Client: The target is the polyketide cyclase / dehydrase and lipid transport protein from Mycobacterium aquaticum.

Target sequence: MIEIGSRKRNLPAPPHVVFHDLVSPRSAGVRSWLHLLDDEVAPDVLERQESGHVVWSSLWPRRVDARITFELRQGGPGGGTDLRWTLTVDEPAPDESLTGHMRKRINTLIHAKLRYTYGQ

Starting nanobody, numbered sequentially along the chain: DVQLQASGGGSVQAGGSLRLSCVASQNISRFYAMGWYRQVPGSQRERVALIAKDIINYAGSVEGRFTISRDNAKNSIYLQMNNLKPEDSAVYYCRAFGVRSYWGQGTQVTVSS

Co-folded model of the target and the binder:
Amino acid sequence: MIEIGSRKRNLPAPPHVVFHDLVSPRSAGVRSWLHLLDDEVAPDVLERQESGHVVWSSLWPRRVDARITFELRQGGPGGGTDLRWTLTVDEPAPDESLTGHMRKRINTLIHAKLRYTYGQ
Amino acid sequence: DVQLQASGGGSVQAGGSLRLSCVASQNISRFYAMGWYRQVPGSQRERVALIAKDIINYAGSVEGRFTISRDNAKNSIYLQMNNLKPEDSAVYYCRAFGVRSYWGQGTQVTVSS
Repeated sequence: MIEIGSRKRNLPAPPHVVFHDLVSPRSAGVRSWLHLLDDEVAPDVLERQESGHVVWSSLWPRRVDARITFELRQGGPGGGTDLRWTLTVDEPAPDESLTGHMRKRINTLIHAKLRYTYGQ
Repeated sequence: DVQLQASGGGSVQAGGSLRLSCVASQNISRFYAMGWYRQVPGSQRERVALIAKDIINYAGSVEGRFTISRDNAKNSIYLQMNNLKPEDSAVYYCRAFGVRSYWGQGTQVTVSS
């Protein structure tokens, strides 16, 4: 497994709320924030540790070996959650176009769609 | 402790057909994806065909000639290989993706001119 992307950003919600949304992304009270493209599939939660980390299976049938690891930490003085996502794949890595697309999709889902559910 | 047993390899002349089978020791509904890979000596394993939920993907070199299928009742996946070419000669491996990733043992496919 090799890392092909990672980003850390603060989310304006406590770690237990972010954790819950990552392990149950199809929350019943809101139409799913996990707005998948036609060529994507819903992930399975492969690993979880309460308010610590979550591992998703791939969103992409073209790279079912991909995994997305979320690491959650209590935010600093400003509060919220410091969330790091990390994208790993088996060798060989996808070409630059697919790699860029995969990174952009994670950022959109987490730092636009999920984040908006917390109030920017 | 999941076991994957691949079979159905053999020797065939170009233009021929083979059907590979992979039987899992547990219910395959627990895997989010399964598929076939192949390897020639000196190269990395390459993806041949994958089935993830209801979506199937083929390597471009085999599309139209190979068909992957799944039989949940028999805990098996299959690879029907038609119109075989010498460049299809390789060791074929099945793979399952769940909490952990599992490989079957290889089965040799040899296509002669």

Consultant: Every structure and outcome here is a computed prediction, with nothing measured in a lab.

Client: The binder's Tyr32, in CDR1, rests against target Leu46, Ser57 and Val64 and hydrogen-bonds to Val64's backbone. Gly98, in CDR3, bonds through its backbone to target Arg67. Is Y32F+G98D a help, a hindrance, or neither?

Consultant: A large hindrance, by prediction, with no reliable pose. Phenylalanine lacks tyrosine's hydroxyl, and aspartate adds charge and restricts the backbone. Either could be responsible.

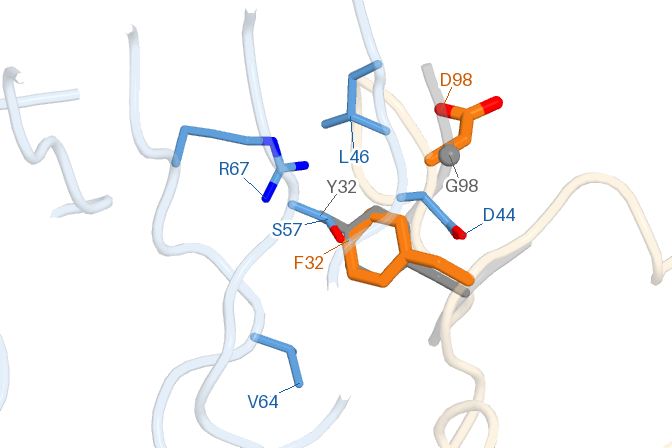
Y32F+G98D near target Leu46, Val64 and Arg67, with old side chains gray, new ones orange and target residues blue. The close-ups each come from a single predicted structure, whose polar contacts are dashed; some don't hold up in repeat predictions, and the text doesn't count them.

Client: Ile55, in CDR2, touches target Val41 and Pro61. Does Y32M+I55V make the binder stickier?

Consultant: No, it is predicted to be far less sticky, and its placement is uncertain. Losing the aromatic ring and shortening residue 55 may both reduce the packing.

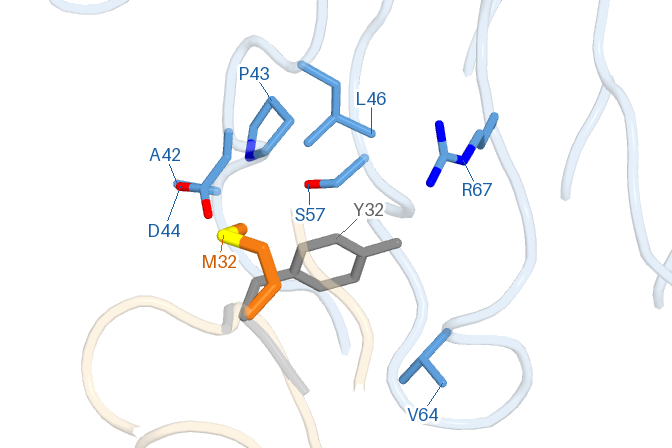
Y32M laid onto the template's pose, near target Leu46, Ser57 and Val64.

Client: Asn57, in CDR2, only grazes target Pro61 and Arg62. What would you expect from Y32M+N57K?

Consultant: Expect much weaker binding, again without a dependable pose. Lysine might repel Arg62, though Y32M is common to this mutant and the previous one. The starting design remains the template.

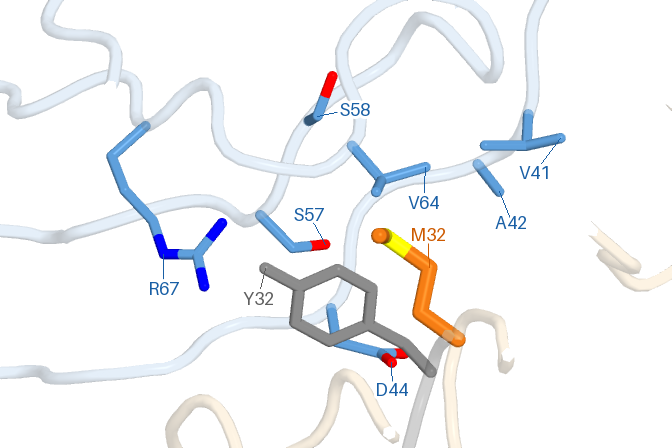
Y32M near target Asp44, Ser57 and Val64.

Client: Ala52, in CDR2, just brushes target Val64. With Ile55 by Val41 and Pro61, and Gly98 at Arg67, how does A52L+I55L+G98S affect recognition?

Consultant: Predicted recognition improves greatly, and this becomes the template. Leu52 lightly touches Val41 and Val64, Leu55 keeps Pro61, and Ser98 keeps the backbone bond. Binder Ala33 loosens from Val64, but Val99 reaches target Glu47, and both Ser101 and the backbone of Arg100 bond to target Arg67. CDR3 may be better seated, though no single mutation can take the credit.

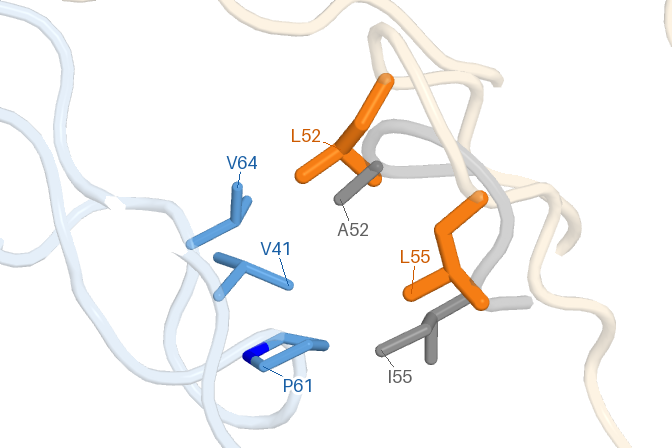
A52L and I55L beside target Val41, Pro61 and Val64.

Client: Tyr32 now also touches target Asp44, Leu55 lies on Pro61, and Arg95, in CDR3, forms a salt bridge with target Asp90. Is Y32W+L55S+R95N neutral?

Consultant: No, it is predicted to be very detrimental, with no trustworthy pose. Tryptophan may crowd the site, serine offers proline little hydrophobic surface, and asparagine cannot form a salt bridge.

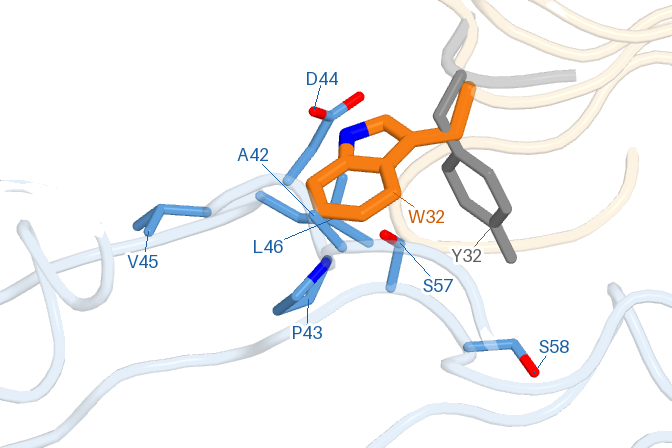
Y32W laid onto the template's pose, near target Asp44, Leu46 and Ser57.

Client: Ser98's backbone holds target Arg67, with Tyr32 and Leu55 placed as before. If I introduce Y32V+L55G+S98T, what happens?

Consultant: Predicted binding decreases sharply. Val32 keeps Leu46 and Ser57 but loses Asp44 and Val64, and Gly55 makes no lasting contact. Thr98 retains its bond and framework Arg47 gains one to target Pro61's backbone, but Arg100 and Ser101 release Arg67. The smaller side chains at 32 and 55 probably leave gaps.

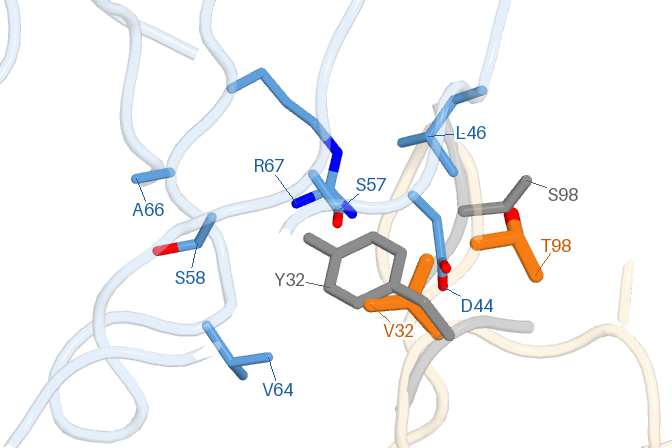
Y32V and S98T near target Leu46, Ser57, Val64 and Arg67.

Client: Arg100, in CDR3, bonds to target Arg67 through its backbone. What is your verdict on R100E?

Consultant: A major predicted hindrance. Glu100 has no steady contact, and Ser101 loses its bonds to target Arg67 and Asp90, although Tyr32 picks up Arg67. A negative charge might seem suited to Arg67, but the target's acidic Glu47, Asp65 and Asp90 also border this loop and may repel it.

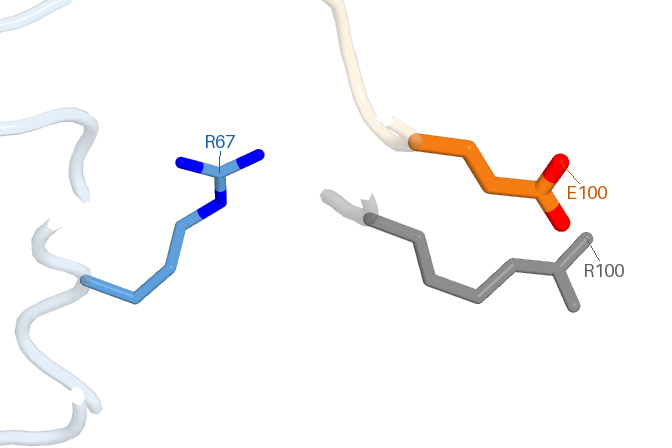
R100E beside target Arg67.

Client: Ala33, in CDR1, skims target Val64, and Arg95 pairs with Asp90. Val99, in CDR3, touches target Leu46 and Glu47, with a backbone bond to Arg67. Is A33N+R95S+V99I stickier?

Consultant: No, far less sticky in the prediction, with no settled pose. Removing the charge at 95 is a plausible cause, but the other mutations may contribute.

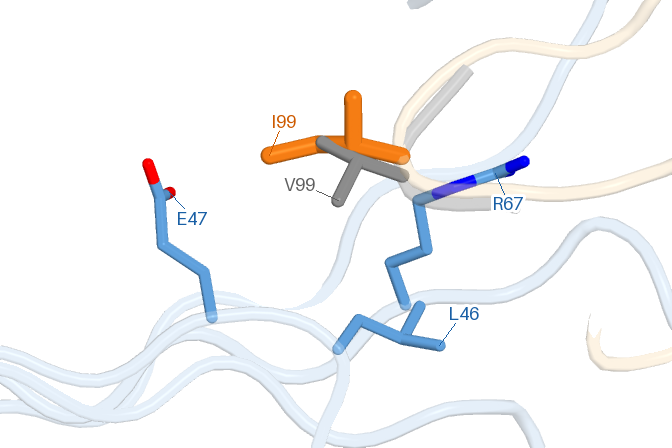
V99I near target Leu46, Glu47 and Arg67.

Client: From that same valine, what would you expect of V99L alone?

Consultant: Expect stronger binding, probably, so it joins the template. Leu99 keeps all of valine's contacts and adds target Val55. Its longer hydrophobic side chain seems to reach further across the target's strands without disturbing the backbone bond.

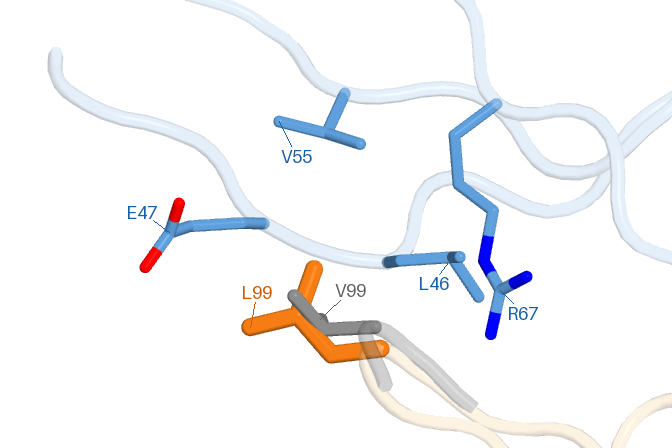
V99L among target Leu46, Glu47, Val55 and Arg67.

Client: Lys53, in CDR2, forms a salt bridge with target Asp44, as Arg95 does with Asp90. How does K53G+R95K affect recognition?

Consultant: Predicted recognition improves, and both mutations enter the template. Gly53 gives up its bridge, while Lys95 preserves the one to Asp90. Leu52 now sits firmly against target Val41 and Pro61, and binder Arg47 bonds to Pro61's backbone. Glycine may let CDR2 settle closer, but the two effects cannot be separated.

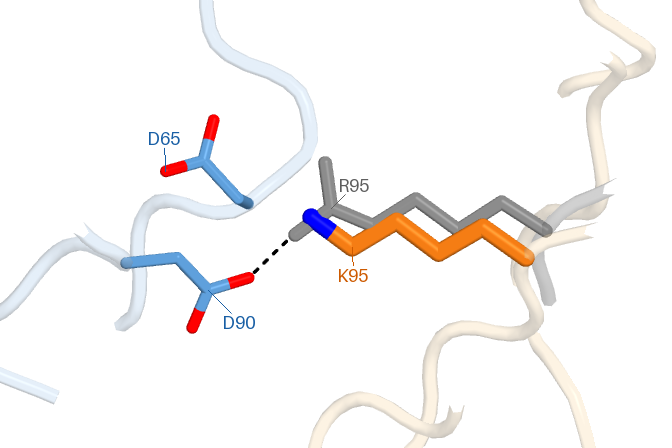
R95K near target Asp65 and Asp90.

Client: Arg100 still has its backbone bond to target Arg67. Is R100S neutral?

Consultant: Yes, about neutral by prediction, and the template keeps arginine. Ser100 makes the same bond. That suggests the long positive side chain is dispensable, and that glutamate's trouble is its negative charge.

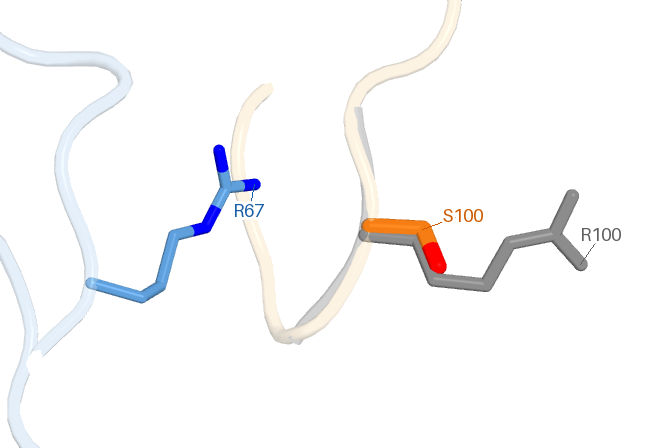
R100S beside target Arg67.

Client: Ser101, in CDR3, hydrogen-bonds to target Arg67 and Asp90. If I introduce S101Y, what happens?

Consultant: Predicted binding decreases greatly. Tyr101 touches target Met1, Asp65, Arg67 and Asp90 and bonds to Asp65's backbone, while Tyr32 gains Asp44. Yet serine's bonds vanish, Leu99 leaves Val55, and Arg100 releases Arg67. The ring probably displaces the loop, costing more than its added contacts return.

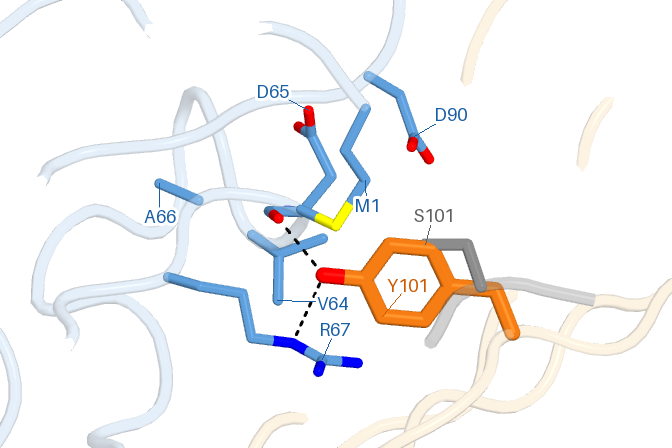
S101Y among target Met1, Asp65, Arg67 and Asp90.

Client: Leu99 touches target Glu47 and Val55, and residues 99 to 101 all bond to Arg67. Does L99V+R100N+S101A help or hinder?

Consultant: It hinders severely in the prediction. Val99 keeps its backbone bond but trades Val55 for Leu46, and Tyr32 gains Asp44. Asn100 and Ala101 make only faint contact. Undoing V99L and removing serine's hydroxyl probably both cost something.

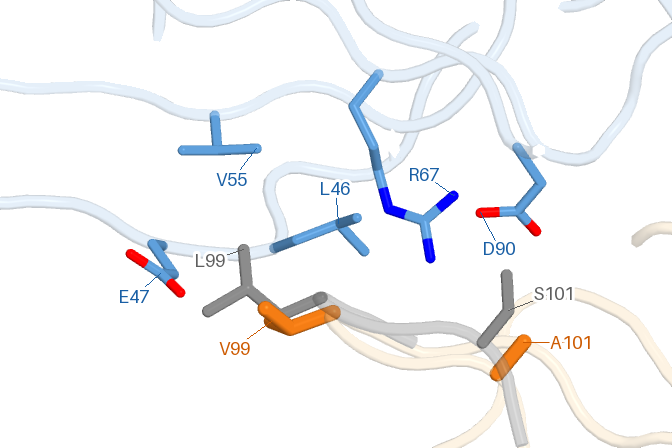
L99V and S101A near target Glu47, Val55, Arg67 and Asp90.

Client: Leu52 covers target Val41, Pro61 and Val64, Leu55 meets Pro61, and Phe97, in CDR3, lies against Val64 and Asp65. Is L52M+L55I+F97R stickier?

Consultant: No, it is predicted to be much less sticky, with no credible pose. Arginine could pair with Asp65 in principle, but would poorly replace a ring over Val64. The reshaped CDR2 side chains may also matter.

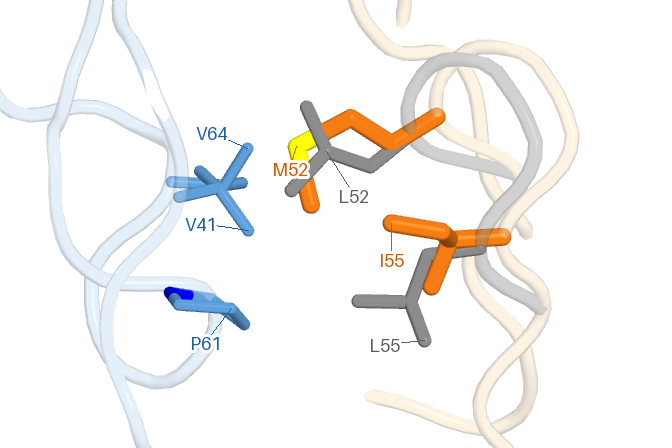
L52M and L55I laid onto the template's pose, near target Val41, Pro61 and Val64.

Client: Tyr32 contacts target Leu46, Ser57 and Val64, and Ser98 bonds to Arg67. What would you expect from Y32D+S98G?

Consultant: Expect far weaker binding. Asp32 keeps Leu46 and Ser57 and forms a salt bridge with Arg67, but loses Val64. Gly98 keeps its bond, while Arg100 and Ser101 lose theirs to Arg67. The new bridge may compete with CDR3, or glycine may loosen the loop.

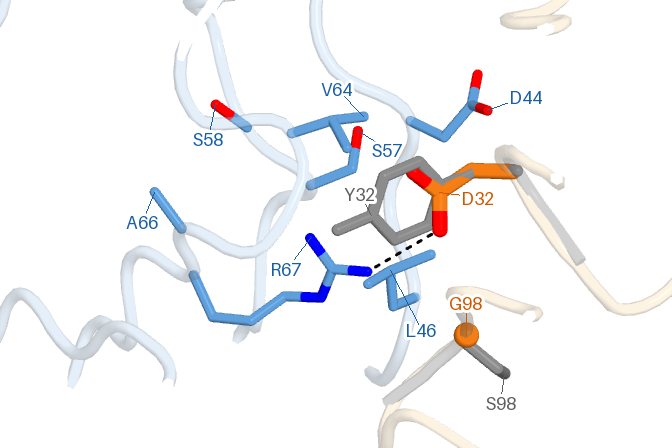
Y32D+S98G near target Leu46, Ser57, Val64 and Arg67.

Client: Ala33 is still at the edge of target Val64, Leu55 on Pro61 and Ser98 at Arg67. How does A33Y+L55F+S98Q affect recognition?

Consultant: Predicted recognition suffers badly, and the pose is unresolved. All three side chains grow, so crowding is plausible, but there are no dependable contacts to confirm it.

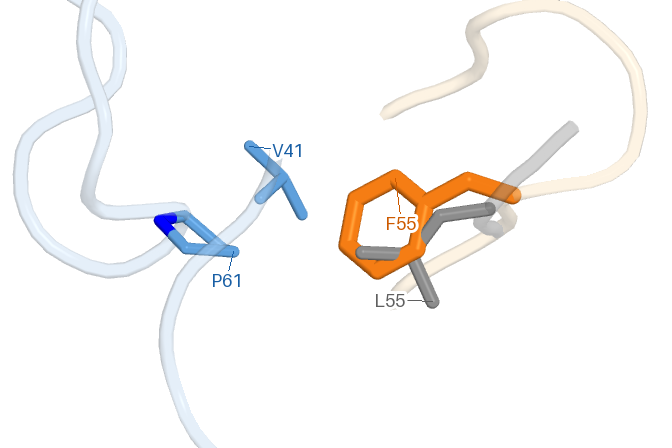
L55F laid onto the template's pose, near target Val41 and Pro61.

Client: Which design comes out best?

Consultant: The template carrying A52L+K53G+I55L+R95K+G98S+V99L. It is predicted to bind far better than the start, with a confidently modelled interface.

Final sequence: DVQLQASGGGSVQAGGSLRLSCVASQNISRFYAMGWYRQVPGSQRERVALILGDLINYAGSVEGRFTISRDNAKNSIYLQMNNLKPEDSAVYYCKAFSLRSYWGQGTQVTVSS

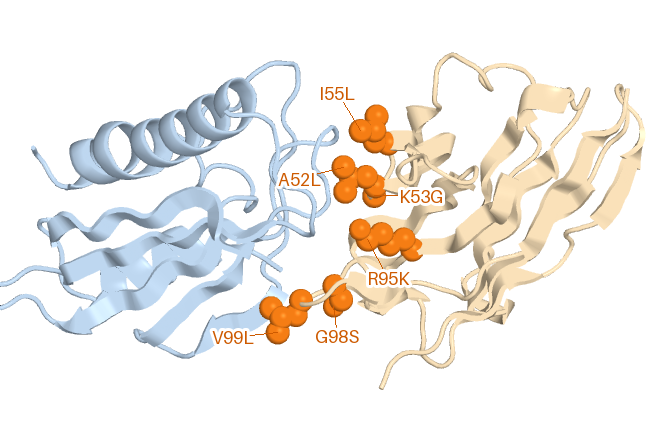
The final complex, with target pale blue, binder pale orange and side chains that differ from the start as orange spheres.

Client: What does this target want from a binder?

Consultant: The predictions favor hydrophobic cover for target Val41, Pro61 and Val64, supplied by binder Leu50, Leu52, Leu55 and Phe97. They favor tyrosine at 32, spanning target Leu46, Ser57 and Val64 and bonding to Val64's backbone. Every mutant replacing it fares far worse, though each carries other mutations too.

In CDR3, they favor a backbone from 98 to 100 that hydrogen-bonds to target Arg67, leucine at 99 to reach Val55, and a small polar serine at 101 linking Arg67 and Asp90. A positive side chain at 95 pairs with Asp90, whereas the salt bridge to target Asp44 appears expendable.

They argue against glutamate at 100, a bulky ring at 101 and, less certainly, stripping the side chain at 55 or the charge at 95. New contacts seem not to pay when they loosen CDR3's hold on Arg67.